Interviewer: The target is a DUF1987 domain-containing protein from Ekhidna sp., possibly a single domain of it: MKKEPQFAFYCIEATEVTPRVYFNLTRGVFEIKGRSYPSNSLSFYKRILDHLTLLQDSGIKLDLSVRIILEYFNTSSSKCLHNLVRKLNEFIEKGHRVQINWYYPYEDEDMKELVEDMNGLFGNKMKVIRAMTH

The starting design is a 71-residue minibinder: MKEELTIILSTGKEVSEEILEEVKEMIKKAYEASKNGDEDEADKIEEEIKEFVYKKFPEDKGVEFILETVN

Here is the predicted structure of the unmutated complex.
């Protein structure tokens, strides 16, 4: 039996320590918003990464707007976010239409530097955007 | 050709066939709204789907829906 996804809709509600995640294949939206400092970052991000692998293996051509809006993330989340951005860049390299916008908090120069370094590792294909206050 | 809906809940609870069928119909409506460019209607239906599922499964904080064509 061959299974081919035609629709995927995915929502994880924010918690005190994990961001809200929204994904909708048909609408072309992938958003991560909030704070990320779970005790087990791998467990939280694994499902998200597994979904991207499913799409990668499916042969579907993506047209995806990705928004990353994190007020804060810890070191273990940083490693998972590196893996996430790497996988998104793999889609771009394979001809998918993926726009990655990372919004860092106003005046958070530490996050800006981390995200710009991450961007440089993967070919400077995402936009690193200063969020306005509020 | 057959369409198969998978619902994955954060708790791992199993979803009855009755709930799967009702959610599948709502998902098809959201899909059609989005394809027709009616994004406000798609948003509305997606919220209705979430409310329906969380009402049935109040301990869950995340839900995934995958609709697949099975040959």
């Amino acid at each position: 039996m061959k299974k081919e996804p035609q629709f995927a809709f995915y929502c994880i509600e924010a918690t005190e320590v994990t961001p809200r995640v929204y994904f909708n294949l048909t609408r072309g939206v992938f958003e991560i918003k909030g704070r990320s400092y779970p005790s087990n970052s791998l467990s939280f991000y694994k499902r998200i990464l597994d979904h991207l692998t499913l799409l990668q293996d499916s042969g579907i051509k993506l047209d995806l707007s990705v928004r990353i809006i994190l007020e804060y993330f810890n070191t273990s989340s940083s490693k998972c976010l590196h893996n996430l951005v790497r996988k998104l860049n793999e889609f771009i390299e394979k001809g998918h239409r993926v726009q990655i916008n990372w919004y860092y908090p106003y005046e958070d120069e530490d996050m800006k530097e981390l995200v710009e370094d991450m961007n440089g590792l993967f070919g400077n294909k995402m936009k690193v955007i200063r969020a306005m206050t509020h | 050709m057959k369409e198969e809906l998978t619902i994955i809940l954060s708790t791992g609870k199993e979803v009855s066939e009755e709930i799967l069928e009702e959610v599948k119909e709502m998902i098809k409506k959201a899909y059609e709204a989005s394809k027709n460019g009616d994004e406000d209607e798609a948003d509305k239906i997606e919220e209705e789907i979430k409310e329906f599922v969380y009402k049935k499964f109040p301990e869950d904080k995340g839900v995934e829906f995958i609709l697949e064509t099975v040959n």

Where do they meet?

Designer: The binder's second strand pairs backbone to backbone with the target's N-terminal stretch, from Lys2 to Glu13. Its helices cover target Phe7 and Phe9 and bring acidic side chains to target Arg27. All the structures and binding effects here are computed predictions, not laboratory measurements.

Interviewer: The first variant has binder swaps Glu39→Ala and Tyr54→Arg. What happens?

Designer: Glu39 forms a salt bridge with target Arg27, while Tyr54 lies against target Glu13 and hydrogen-bonds to it. The pair is predicted to weaken binding. The variant cannot be placed reliably, so losing either interaction is only a possible cause.

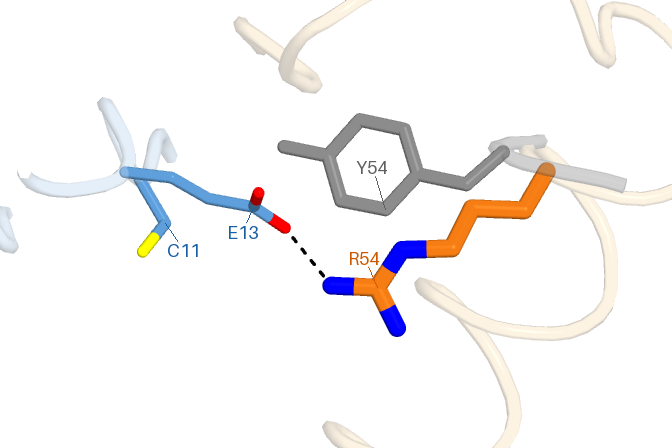
Binder Tyr54→Arg near target Cys11 and Glu13, with the old side chain gray, the new one orange and target residues blue. Throughout, dashed lines are the polar contacts of just the one model drawn; the description keeps to bonds found in a majority of the models.

Interviewer: What about Ala42→His with Glu64→Val?

Designer: Ala42, in the second helix, grazes target Arg27. Glu64, on the pairing strand, touches target Tyr10, salt-bridges to Arg47 and hydrogen-bonds to His51. Predicted binding is about unchanged, so the parent sequence stays. His42 gains a hydrogen bond to target Asn24 and leans on Arg27, while Val64 keeps only target Tyr10. Binder Glu46 loses its salt bridge and Tyr54 its hydrogen bond, so gains and losses may cancel.

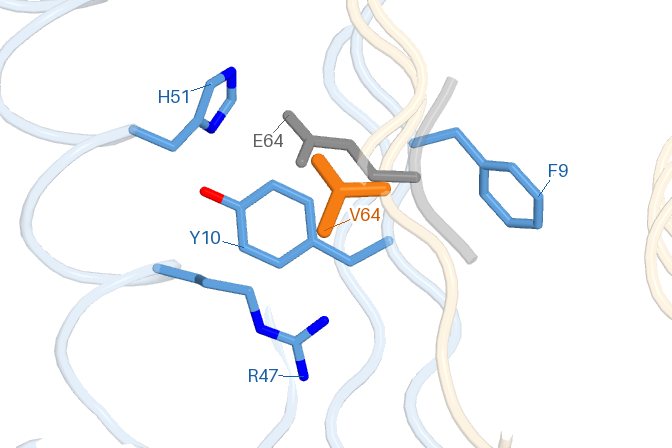
Binder Glu64→Val with target Phe9, Tyr10, Arg47 and His51.

Interviewer: And Glu46→Tyr with Thr69→Asn?

Designer: Glu46 rests on target Phe9, hydrogen-bonds to Tyr22 and Asn24, and pairs with Arg27. Thr69 bonds to target Gln6 and the backbone of Glu4. This variant ranks worse. Its contacts are uncertain, but a bulky, neutral tyrosine probably cannot reproduce the carboxylate's network.

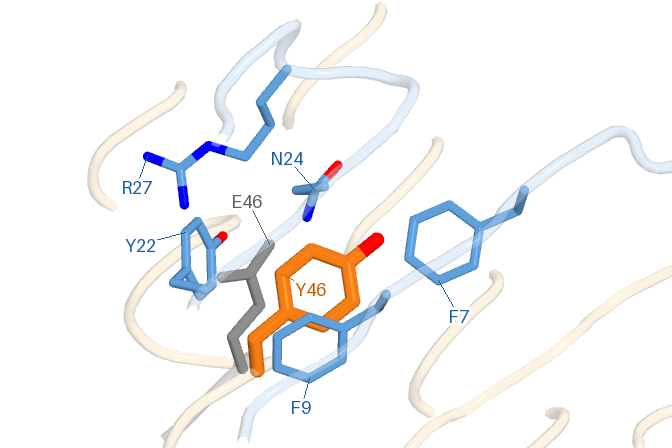
Binder Glu46→Tyr, overlaid on the parent's pose, with target Phe7, Phe9, Tyr22, Asn24 and Arg27.

Interviewer: How do the loop swaps Ser10→Leu and Lys61→Arg fare?

Designer: Ser10 just reaches target Arg47, and Lys61 shares a backbone hydrogen bond with target Glu13. Predicted binding is stronger, and both swaps enter the parent sequence. Arg61 keeps that bond, while Leu10 settles against target Arg47. The added nonpolar contact may help, though either swap could be responsible.

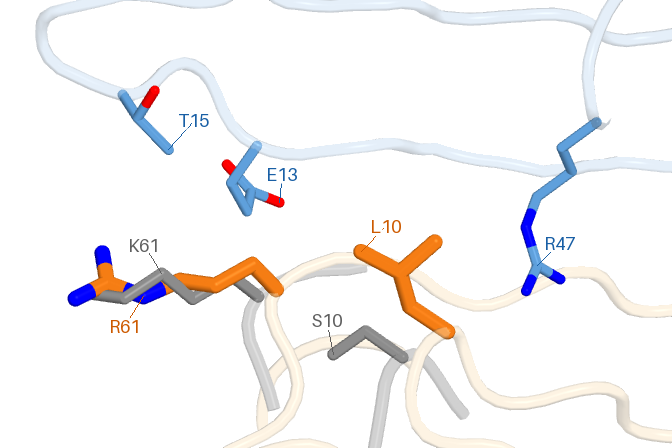
Binder Lys61→Arg and Ser10→Leu with target Glu13, Thr15 and Arg47.

Interviewer: What do Ile8→Val and Gly62→Ala do?

Designer: Ile8, in the first strand, brushes target Arg47, and Gly62, in the second, skims target Cys11 and Ile12. The variant is expected to be a weaker binder. No dependable complex emerges, and such light contacts don't explain the loss.

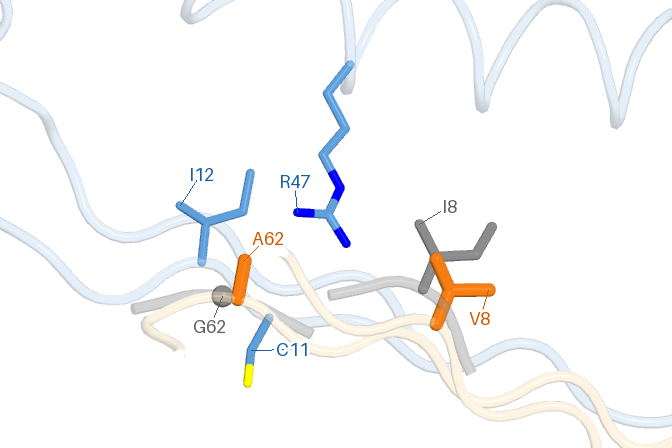
Binder Gly62→Ala and Ile8→Val with target Cys11, Ile12 and Arg47.

Interviewer: And Ile49→Val with Leu67→Gln?

Designer: Ile49, in the second helix, lightly contacts target Phe9. Leu67 makes backbone hydrogen bonds with target Gln6 and Phe7. Predicted binding is far weaker, with the geometry unresolved. Glutamine can make the same backbone bonds, so its polarity beside the aromatic ring may be the trouble.

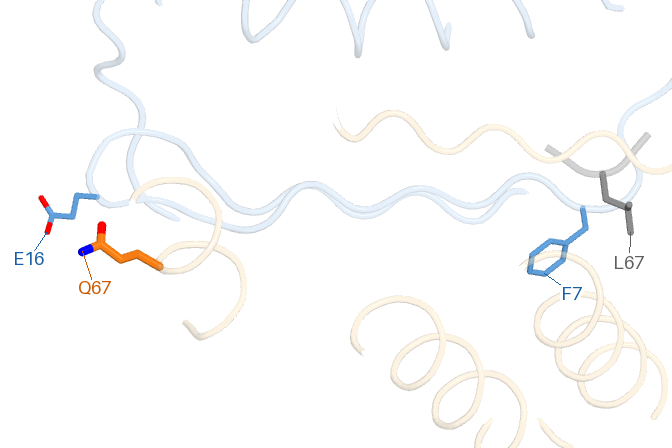
Binder Leu67→Gln, overlaid on the parent's pose, with target Phe7 and Glu16.

Interviewer: What comes of Met1→Gly and Tyr31→Phe?

Designer: Binder Met1 has no lasting target contact, while Tyr31, in the first helix, lies against target Gln6, Phe7 and Thr26. The variant ranks far worse and has no clear placement. The tyrosine hydroxyl may suit that partly polar patch, but its loss isn't tested alone.

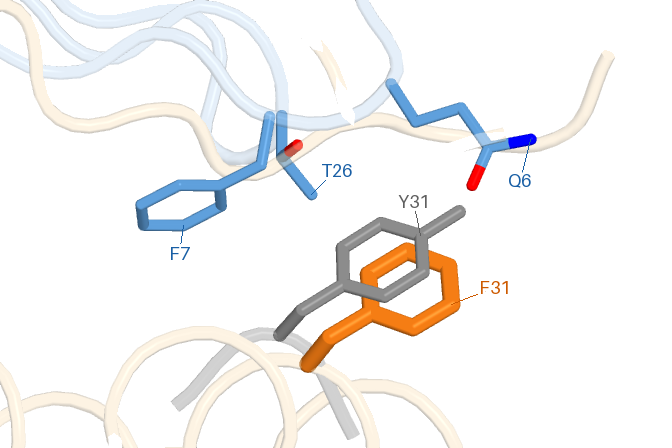
Binder Tyr31→Phe, overlaid on the parent's pose, with target Gln6, Phe7 and Thr26.

Interviewer: How about Ile8→Ser with Leu67→Glu?

Designer: Ile8 sits at the edge of target Arg47, and Leu67 pairs with target Gln6 and Phe7. These swaps are predicted to weaken binding greatly. The new contacts are unknown, but making both positions polar could disturb the binder's own packing as well as the interface.

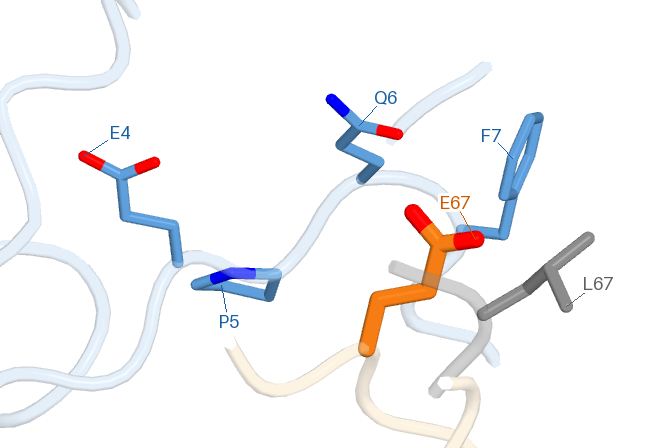
Binder Leu67→Glu with target Glu4, Pro5, Gln6 and Phe7.

Interviewer: And Glu39→Asp with Arg61→Lys?

Designer: Glu39 bridges to target Arg27, and Arg61 holds the backbone of target Glu13. Although both charges are preserved, predicted binding is weaker. The complex is uncertain; aspartate's shorter reach or the loss of arginine's broad guanidinium group might matter.

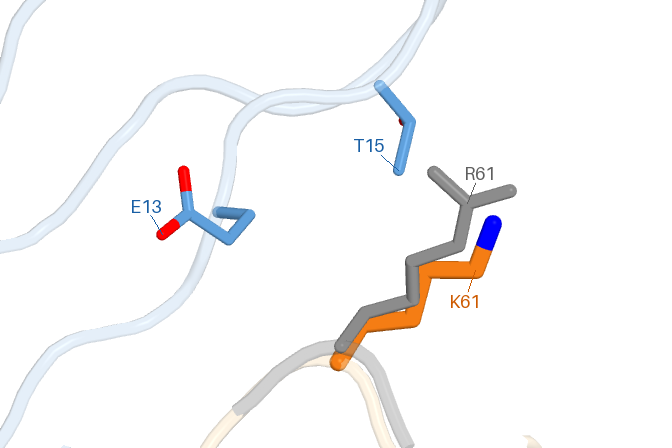
Binder Arg61→Lys with target Glu13 and Thr15.

Interviewer: What about Ala30→Gln with Arg61→Met?

Designer: Ala30, in the first helix, makes no consistent target contact, and Arg61 has its backbone bond to target Glu13. This is expected to be a much weaker binder. With no trustworthy structure, crowding at position 30 and lost charge at 61 are both only guesses.

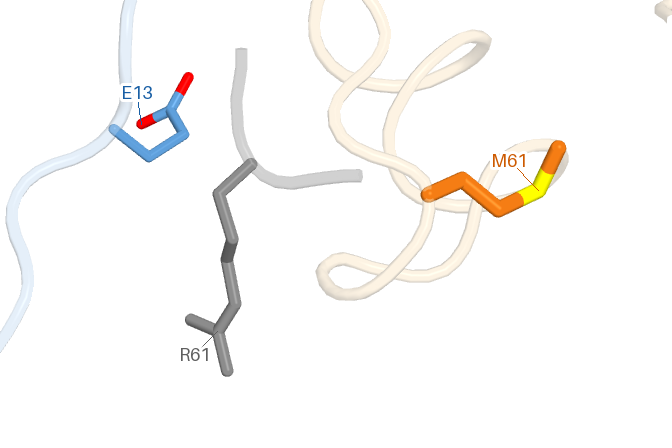
Binder Arg61→Met, overlaid on the parent's pose, with target Glu13.

Interviewer: How does Glu64→Asn do alongside Leu67→Gln?

Designer: Glu64 touches target Tyr10 and hydrogen-bonds to His51, and Leu67 pairs with target Gln6 and Phe7. The variant ranks worse, and its docking is unclear. Every variant with a polar residue at 67 has now lost ground, which casts suspicion there without isolating it.

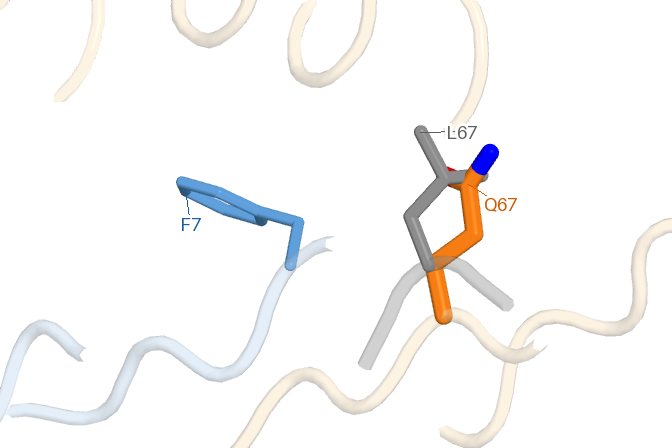
Binder Leu67→Gln with target Phe7.

Interviewer: And Glu25→Asp with Glu64→Phe?

Designer: Glu25, in the first helix, has no regular partner on the target, and Glu64 still meets target Tyr10 and His51. Predicted binding is far stronger, making this the parent sequence. Phe64 gives up the hydrogen bond but spreads across target Tyr10, Ile12 and Arg47, while binder Leu10 leaves that arginine. The ring is the likely cause, covering a largely nonpolar surface that valine seems too small to span.

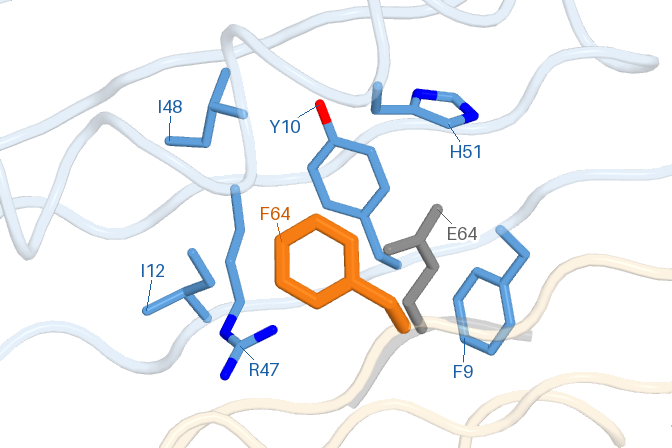
Binder Glu64→Phe with target Phe9, Tyr10, Ile12, Arg47, Ile48 and His51.

Interviewer: What happens with Ile8→Asp and Gly62→Phe?

Designer: Ile8 now rests on target Arg47, and Gly62 still skims target Cys11 and Ile12. The variant ranks far worse, with no reliable arrangement. Aspartate might attract the arginine but sacrifices nonpolar packing. Position 62 may also lack room for a side chain, consistent with the alanine variant.

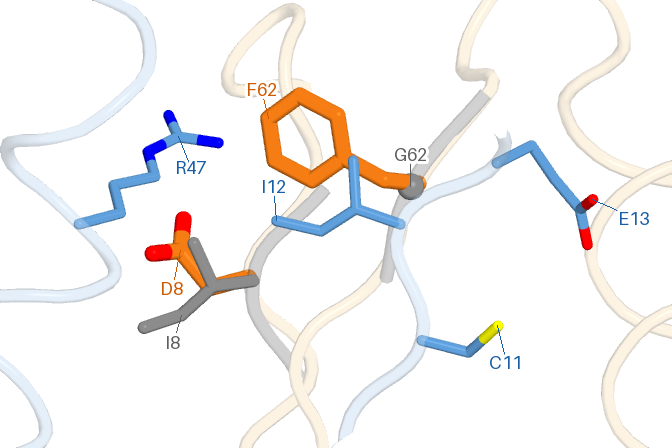
Binder Gly62→Phe and Ile8→Asp with target Cys11, Ile12, Glu13 and Arg47.

Interviewer: How about the helix swaps Ser34→Ala and Ala42→Thr?

Designer: Ser34 contacts target Thr26 and Arg27, and Ala42 touches the same arginine. The pair is predicted to strengthen binding and joins the parent sequence. Ala34 keeps target Thr26, and Thr42 keeps target Arg27. Elsewhere, binder Lys50 gains contact with target Phe9, and binder Phe64 with target Ile48. The binder may seat more snugly, though neither swap can be credited alone.

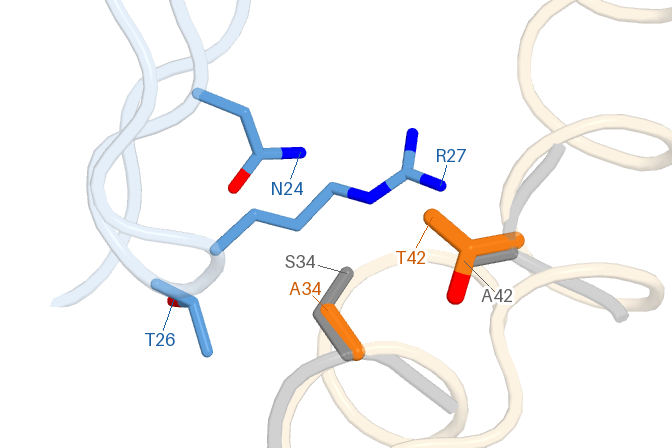
Binder Ser34→Ala and Ala42→Thr with target Asn24, Thr26 and Arg27.

Interviewer: And Arg61→Lys with Ile66→His?

Designer: Besides its backbone bond, Arg61 now leans on target Thr15, and Ile66 lies against target His51. Predicted binding is weaker. His66 retains its contact and Lys61 its backbone bond, but the contact with target Thr15 goes, and binder Phe64 slips off target Ile48. Those packing losses may explain it.

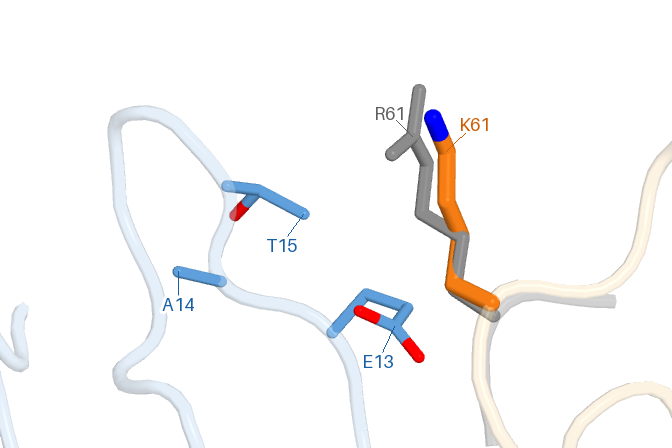
Binder Arg61→Lys with target Glu13, Ala14 and Thr15.

Interviewer: What do Ile7→Gly and Phe65→Ile do?

Designer: Ile7, in the first strand, has no sustained target contact. Phe65 meets target Phe9 through both backbone bonding and packing. The variant is expected to be a far weaker binder. Ile65 keeps only the backbone bond, binder Glu3 and Tyr31 lose target Gln6, and binder Phe64 loses target Ile48. Removing the ring probably costs packing, and glycine may loosen the binder's sheet.

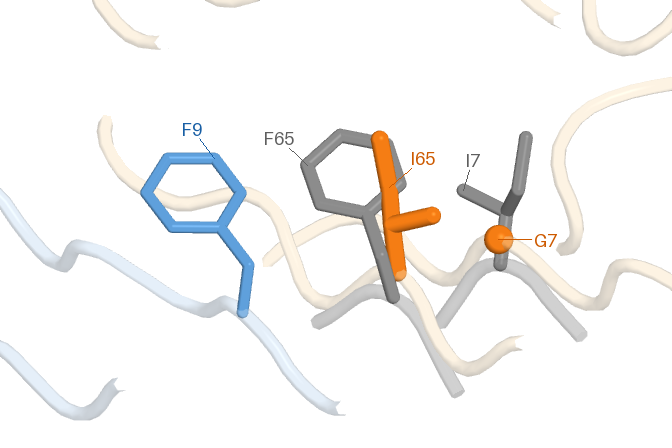
Binder Phe65→Ile and Ile7→Gly with target Phe9.

Interviewer: Which design ranks best overall?

Designer: The one carrying Ser10→Leu, Glu25→Asp, Ser34→Ala, Ala42→Thr, Lys61→Arg and Glu64→Phe. It ranks far better than the start, and its interface is predicted with confidence: MKEELTIILLTGKEVSEEILEEVKDMIKKAYEAAKNGDEDETDKIEEEIKEFVYKKFPEDRGVFFILETVN

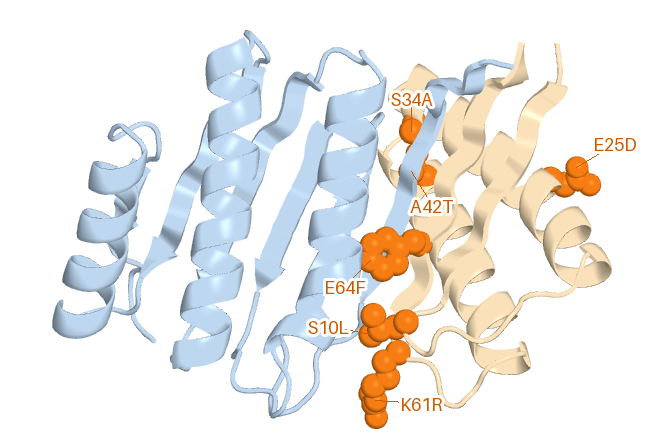
The final complex, with the target pale blue, the binder pale orange and side chains that differ from the start as orange spheres.

Interviewer: So what does this target want from a binder?

Designer: The predictions favor backbone pairing along binder residues 61 to 71, supported by nonpolar side chains. That means an aromatic ring at 64 over target Tyr10, Ile12, Arg47 and Ile48, another at 65 on target Phe9, isoleucine at 66 by target His51, and leucine at 67 by target Phe7. They also favor arginine at 61, reaching target Thr15, and hydrophobic residues at 8 and 10, against target Arg47 and Ile12.

On the binder's helices, they favor keeping Glu39, Asp43 and Glu46 around target Arg27, compact residues at 34 and 42, and tyrosines at 31 and 54. They argue against polar residues at 8 or 67, a side chain at 62, glycine at 7 and losing the ring at 65. Because the swaps all come in pairs, each single-position preference remains an inference.